# Binder substitutions against a Streptomyces phosphopantetheine-binding protein

Target, a phosphopantetheine-binding protein from Streptomyces: MPVDGTTAAEAVLAAFKDVTGDTAPRGLDTLPQDVGEWTSLAHVRLVHAIEQQLGCELPERFLAVGPSLGELAAAAGTGGGTA

Starting minibinder: NNLSPEEKEFYRRILEAATIILIQLYNIMKRLARELSPEFSEEFRNVTDEFLDKAQEFKDLIDDGEDAEEALEELLEAAEEYIEFYRELVREAQ

Predicted starting complex, target first:
């Protein structure tokens, strides 16, 4: 069964708080420039945590800092585990 | 005693360099491991987990101003294992 978009969004927001220590200030619209603690280390930890929590593989482009949390969640909810 | 500001800056630069190595190799290693076998994919996840864990432990000690030398040695060892696994993946993919 594909991951529910609501479940993916909840996992991404929870992983973000766990990794950065702060609640995402714009929710799913939060961008790297909105959060000083969203460093390169935090980003790779975030991507890895999303993949582990949801059992998915995000496309390679998402390792580059730039996507919003919503973009990460959308990628995890639609493309991670489904062929 | 806590780390001096100069010691913290030195350690943070090392952490940044280690993070750059991890990021530079992550996607290539993931792809090569996946193309080779499930066993290589599992090992990729293991070396990545260890590298990230050691990087975070080192960062936490620096942030707290505590003695970070053992954590630094463990981070450098994890980085070396990560790079050595990368070299193995490249050899196996040839």
């Amino acid at each position: 069964m594909p991951v529910d978009g609501t479940t993916a969004a909840e996992a991404v927001l929870a992983a973000f708080k766990d990794v950065t220590g702060d609640t995402a200030p714009r929710g799913l619209d939060t961008l790297p420039q909105d959060v000083g603690e969203w460093t390169s280390l935090a980003h790779v930890r975030l991507v890895h945590a999303i993949e582990q929590q949801l059992g998915c593989e995000l496309p390679e482009r998402f390792l580059a800092v730039g996507p919003s949390l919503g973009e990460l969640a959308a990628a995890a909810g639609t493309g991670g585990g489904t062929a | 005693n806590n780390l001096s500001p100069e010691e913290k800056e030195f350690y943070r630069r090392i952490l940044e360099a280690a993070t750059i190595i991890l990021i530079q190799l992550y996607n290539i290693m993931k792809r090569l491991a996946r193309e080779l076998s499930p066993e290589f994919s599992e090992e990729f996840r293991n070396v990545t987990d260890e590298f990230l864990d050691k990087a975070q432990e080192f960062k936490d000690l620096i942030d707290d101003g505590e003695d970070a030398e053992e954590a630094l040695e463990e981070l450098l060892e994890a980085a070396e294992e990560y790079i050595e696994f990368y070299r193995e993946l490249v050899r196996e993919a040839q």

All structures and binding outcomes here are computed predictions, not measurements.

## Variant 1: L22Y

Binder L22, in helix 1, packs against target V44. What happens when it becomes tyrosine?

Result: The modelled interface deteriorates. Y22 still meets target V44 and binder T19 joins it, but binder R31 loses its salt bridge to target E60. The larger, more polar side chain may fit this hydrophobic spot less well.

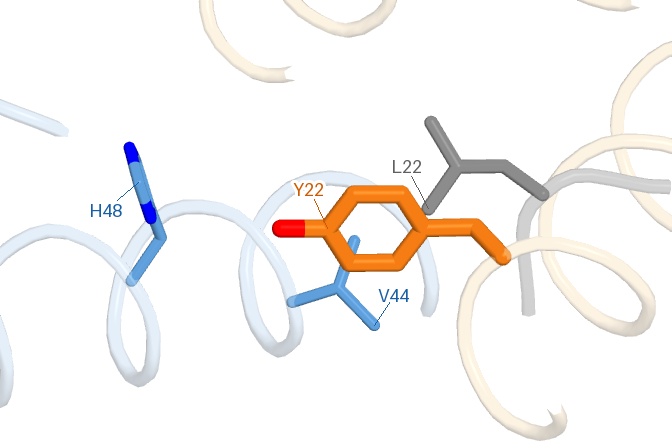
L22Y near target V44 and H48, with the old side chain gray, the new one orange and target residues blue. These views use one predicted model apiece and draw its polar contacts as dashes; the description keeps to bonds found in a majority of the models.

## Variant 2: R45Q

Binder R45, in helix 2, only grazes target Q52. What does a neutral glutamine do here?

Result: Predicted binding is essentially unchanged, and the starting design remains the current lead. Q45 hydrogen-bonds to target Q52. Binder K59 gains a salt bridge to target E37, but binder D63 sits near that same negative charge, so the effects may cancel.

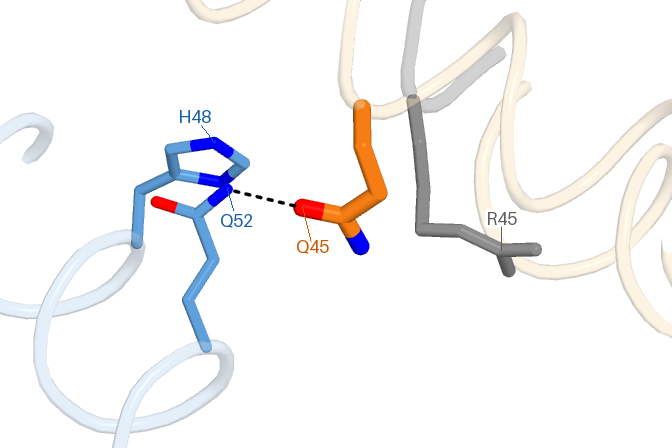
R45Q beside target H48 and Q52.

## Variant 3: K30Q + L52M + E77D

Binder K30 (helix 1) forms a salt bridge with target E51 and a hydrogen bond to the target L58 backbone. Binder L52 (helix 2) rests on target R45 and H48, while binder E77 (helix 3) has no consistent contact. How do the three substitutions fare together?

Result: The combination is predicted to strengthen binding and becomes the current lead. Q30 hydrogen-bonds to target E51, M52 adds target V44 to leucine's contacts, and D77 stays uninvolved. Flexible methionine may fill the space better, though no substitution can be credited individually.

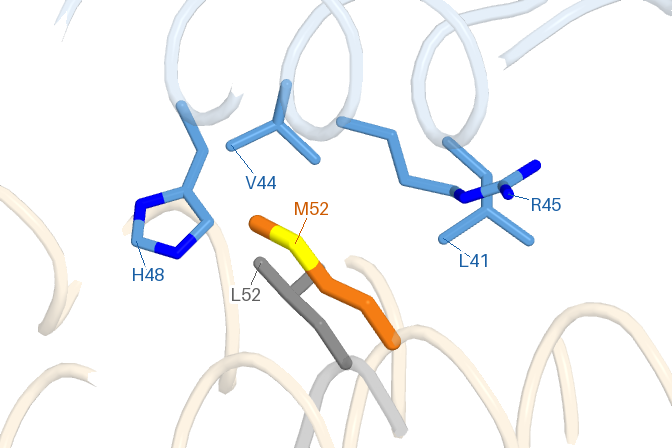
L52M among target L41, V44, R45 and H48.

## Variant 4: D49E

Binder D49, in helix 2, hydrogen-bonds to target H48. Does the length of this acidic side chain matter?

Result: The modelled interface improves, and D49E is carried forward. E49 keeps the hydrogen bond and also packs against target H48, while binder T48 loses its packing there. The extra methylene probably lets one side chain do both jobs.

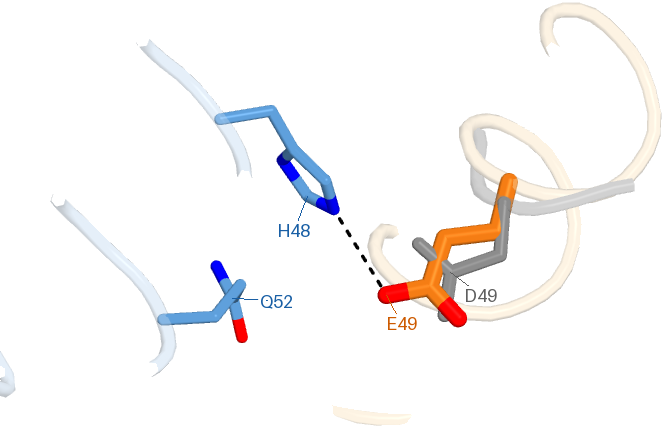
D49E beside target H48 and Q52.

## Variant 5: L22R + Y26R + F44M

Binder L22 contacts target V44. Binder Y26, also in helix 1, hydrogen-bonds to target H48 and E51 and packs against H48 and L63. Binder F44 (helix 2) makes no lasting contact. What follows from two arginines and a methionine?

Result: This variant is expected to be a much weaker binder, and no reliable complex is predicted. Placing charges against a partly hydrophobic surface is a plausible cause, but the three effects cannot be separated here.

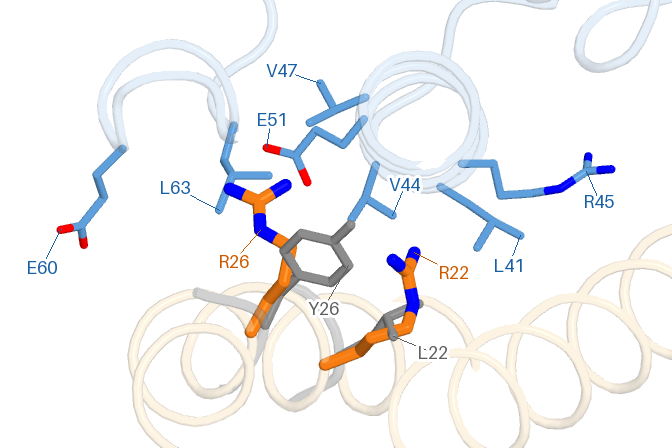
Y26R and L22R laid onto the earlier design's pose, near target V44, R45, E51 and L63.

## Variant 6: Y26N

Binder Y26 spans target H48, E51 and L63. How does a small polar asparagine compare?

Result: The predicted effect is strongly negative. N26 hardly reaches target H48 or E51, and binder Q30 also loses its hydrogen bond to E51. Asparagine apparently lacks both the reach and the packing surface of tyrosine.

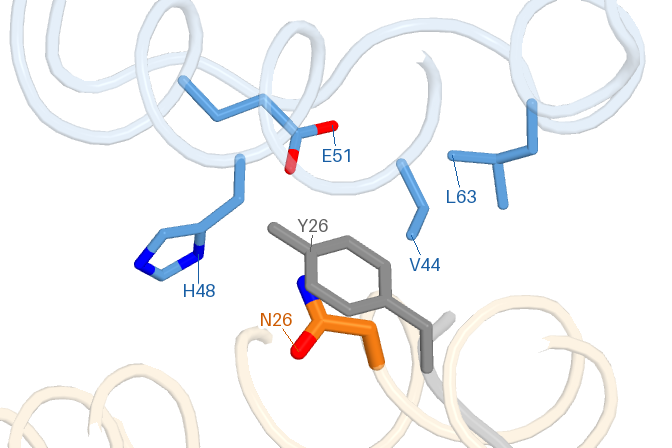
Y26N with target V44, H48, E51 and L63.

## Variant 7: Q30M

Binder Q30 hydrogen-bonds to target E51. What if methionine takes its place?

Result: The variant is level with the current lead in silico, so Q30 stays. M30 lies against target E51 and E57, suggesting that packing can make up for the lost hydrogen bond.

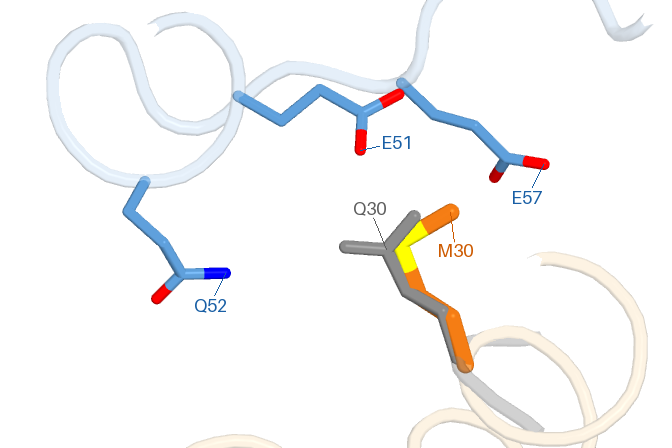
Q30M near target E51, Q52 and E57.

## Variant 8: L22R

Binder L22 sits against target V44. What does arginine do here on its own?

Result: It is predicted to weaken binding severely, leaving no dependable binding arrangement. Burying a charge against valine is probably costly. This substitution alone could account for variant 5, although the other two may have contributed.

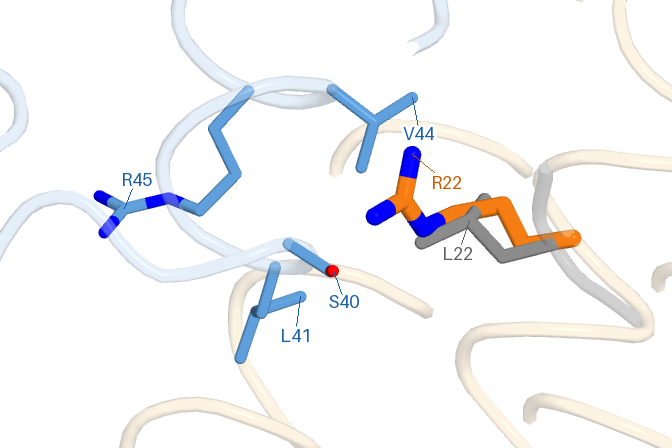
L22R laid onto the earlier design's pose, near target S40, L41, V44 and R45.

## Variant 9: R45T

In the current lead, binder R45 packs against target Q52. How does a short threonine perform?

Result: The modelled interface is about as good as before, and R45 is retained. T45 only brushes target H48 and Q52, so arginine's contact seems to contribute little.

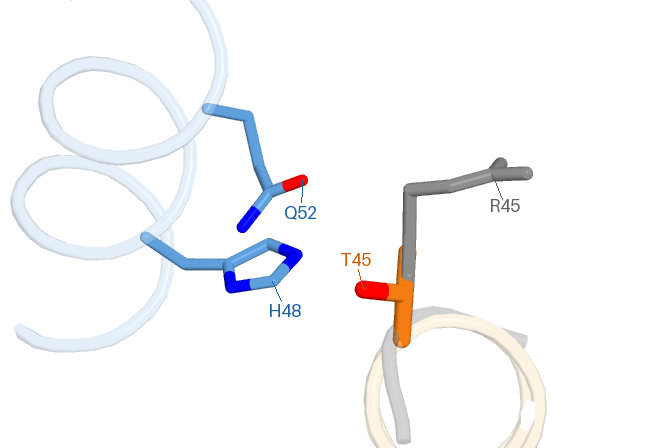
R45T beside target H48 and Q52.

## Variant 10: Y26L + R34I + K59G

Binder Y26 engages target H48, E51 and L63. Binder R34 (helix 1) and K59 (helix 2) form salt bridges with target E57 and E37, respectively. What is the effect of replacing all three with nonpolar residues?

Result: The variant underperforms badly in silico, with no trustworthy placement on the target. The new side chains cannot form those hydrogen bonds or salt bridges, and glycine may loosen helix 2. Each substitution's share is unknown.

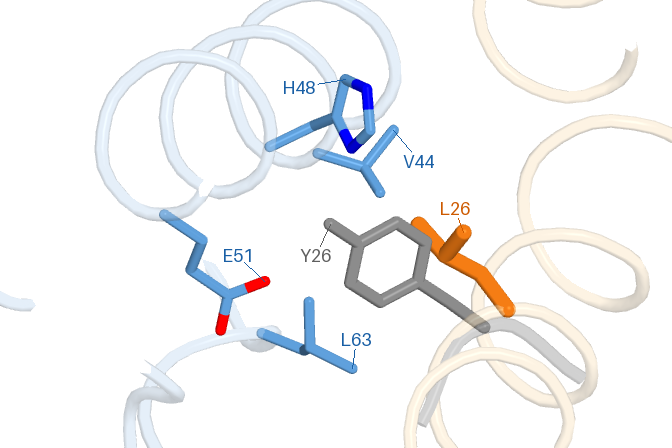
Y26L laid onto the earlier design's pose, with target V44, H48, E51 and L63.

## Variant 11: I23L + R31A + E49Q

In helix 1, binder I23 packs against target S40 and V44, and binder R31 now pairs with target E57. Binder E49 hydrogen-bonds to and rests on target H48. How does this set compare with the current lead?

Result: Much weaker binding is expected, and the prediction settles on no convincing complex. Altered branching at position 23 or the loss of either charge could be responsible.

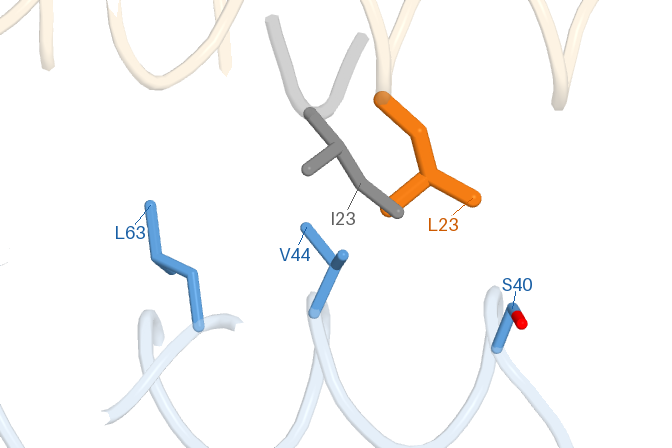
I23L near target S40, V44 and L63.

## Variant 12: T48R

Binder T48, in helix 2, makes only glancing contact with target H48. What changes with a long, positive arginine?

Result: The modelled interface deteriorates sharply. R48 packs against and hydrogen-bonds to target H48 and forms a salt bridge with target E51, while binder R31 pairs with target E60. However, binder Y26 loses its hydrogen bond and packing with H48, and binder E49 loses its hydrogen bond there. Arginine seems to displace more valuable partners.

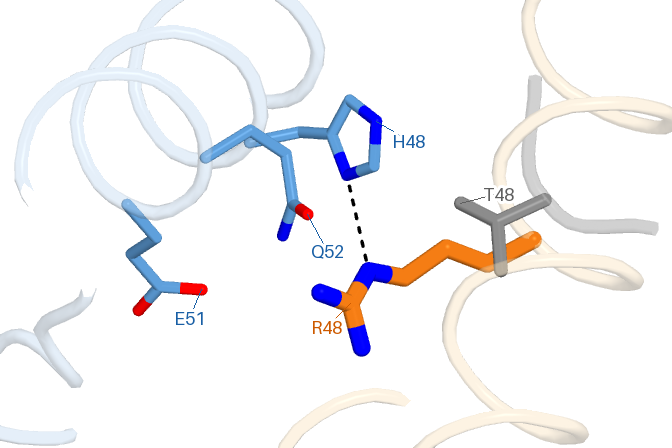
T48R with target H48, E51 and Q52.

## Variant 13: R45H

Binder R45 leans on target Q52. What does a histidine ring do in its place?

Result: The predicted effect is negative. H45 packs against target Q52 and hydrogen-bonds to Q52 and H48, and binder T48 regains packing on H48. Binder E49, however, loses its hydrogen bond to that histidine. Such competition may explain why histidine costs something where glutamine and threonine do not.

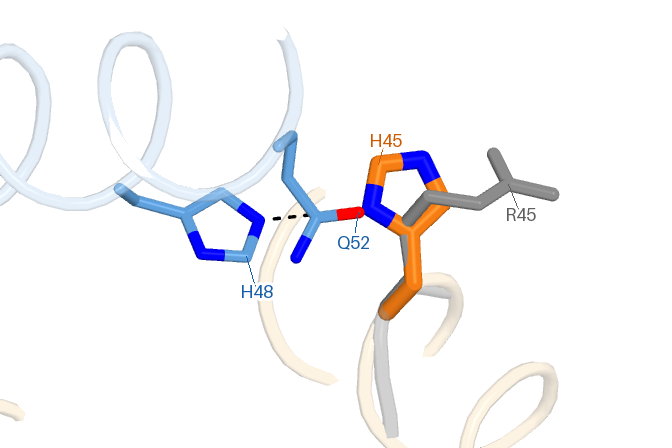
R45H beside target H48 and Q52.

## Variant 14: N27Y + Q56L + K59I

Binder N27 (helix 1) packs against target E60 and L63. Binder Q56 (helix 2) hydrogen-bonds to and lies along target R45, and binder K59 pairs with target E37. How do more hydrophobic side chains fare?

Result: The variant underperforms in silico. Y27 packs against target E51, E57, E60 and L63 and hydrogen-bonds to E51 and the L58 backbone. L56 keeps only packing on target R45, and I59 just skims target L41. Binder Q30 loses its bond to target E51, and binder R45 its packing on target Q52. Together, the losses may outweigh tyrosine's gains.

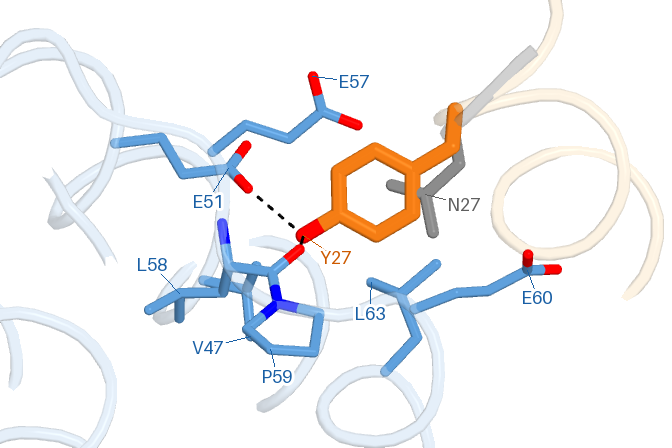
N27Y among target E51, E57, L58, E60 and L63.

## Variant 15: N27S

Binder N27 touches target E60 and L63. What does the smaller serine do?

Result: This variant is expected to be a stronger binder and becomes the current lead. S27 packs only against target E60, but binder Q30 and R34 both gain packing on target E57. A smaller side chain may let helix 1 settle closer to that loop residue.

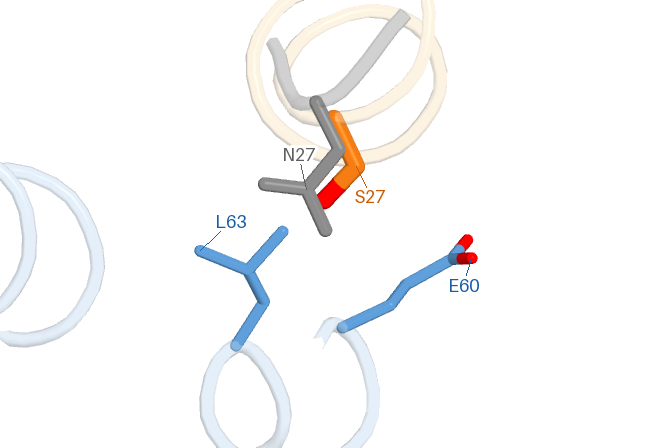
N27S near target E60 and L63.

## Variant 16: Y26L

Binder Y26 still hydrogen-bonds to target H48 and E51 and packs against H48 and L63. What does leucine alone do here?

Result: Binding is predicted to weaken. L26 makes only faint contact with target V44, H48, E51 and L63. The binder gains contacts from Q30 to target Q52, R31 to target E57 and F44 to target H48. Yet binder I23 loses packing on target S40, as do binder Q30 and R34 on target E57. Hydrophobicity alone apparently cannot replace tyrosine's ring and hydroxyl.

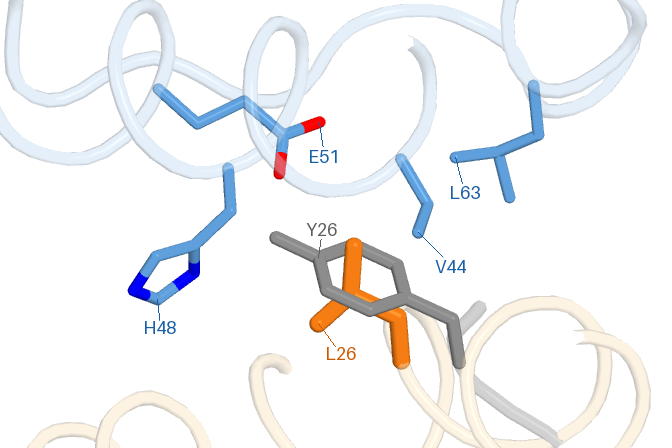
Y26L with target V44, H48, E51 and L63.

## Variant 17: L22F + R34K + R45M

Binder L22 packs against target V44, and binder R45 against target Q52. Binder R34 both packs against and forms a salt bridge with target E57. What happens when all three change?

Result: The modelled interface deteriorates greatly. F22 still meets target V44, but K34 scarcely reaches target E57. M45 packs against target H48 and Q52, while binder E49 loses its packing on H48. The lost salt bridge, competition for H48 or extra bulk at position 22 could each contribute.

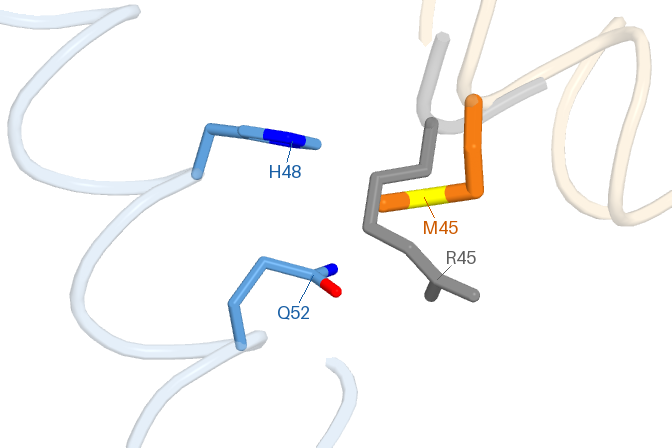
R45M beside target H48 and Q52.

## The final design

Variant 15 is the best overall, carrying N27S + K30Q + D49E + L52M + E77D. Its interface is confidently predicted, and it far outperforms the starting design in silico.

Final sequence: NNLSPEEKEFYRRILEAATIILIQLYSIMQRLARELSPEFSEEFRNVTEEFMDKAQEFKDLIDDGEDAEEALEELLDAAEEYIEFYRELVREAQ

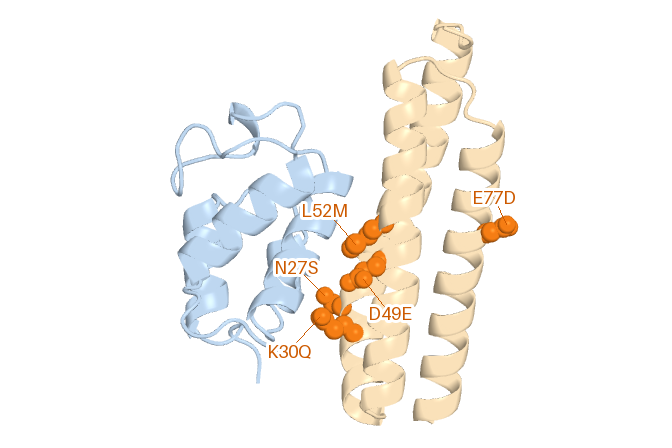
The whole final complex, with the target pale blue, the binder pale orange and side chains that differ from the start as orange spheres.

## What this target wants from a binder

The predictions favor close nonpolar packing around target S40, L41 and V44, supplied by binder T19, L22, I23, M52 and A55. Leucine suits position 22, whereas tyrosine and especially arginine are disfavored.

Around target H48 and E51, they favor tyrosine at binder position 26, for both packing and hydrogen bonding, and glutamate over aspartate at 49. Arginine at binder position 48 and histidine at 45 are best avoided, probably because they compete for target H48. Position 45 otherwise accepts arginine, glutamine or threonine.

Toward target E57 and E60, the preferred binder has a small serine at 27 and glutamine at 30, where methionine also appears tolerated. It retains R34 against target E57 and Q56 against target R45, although neither is tested alone. Overall, the predictions favor side chains that preserve their neighbors' interactions over those that add contacts by displacing them.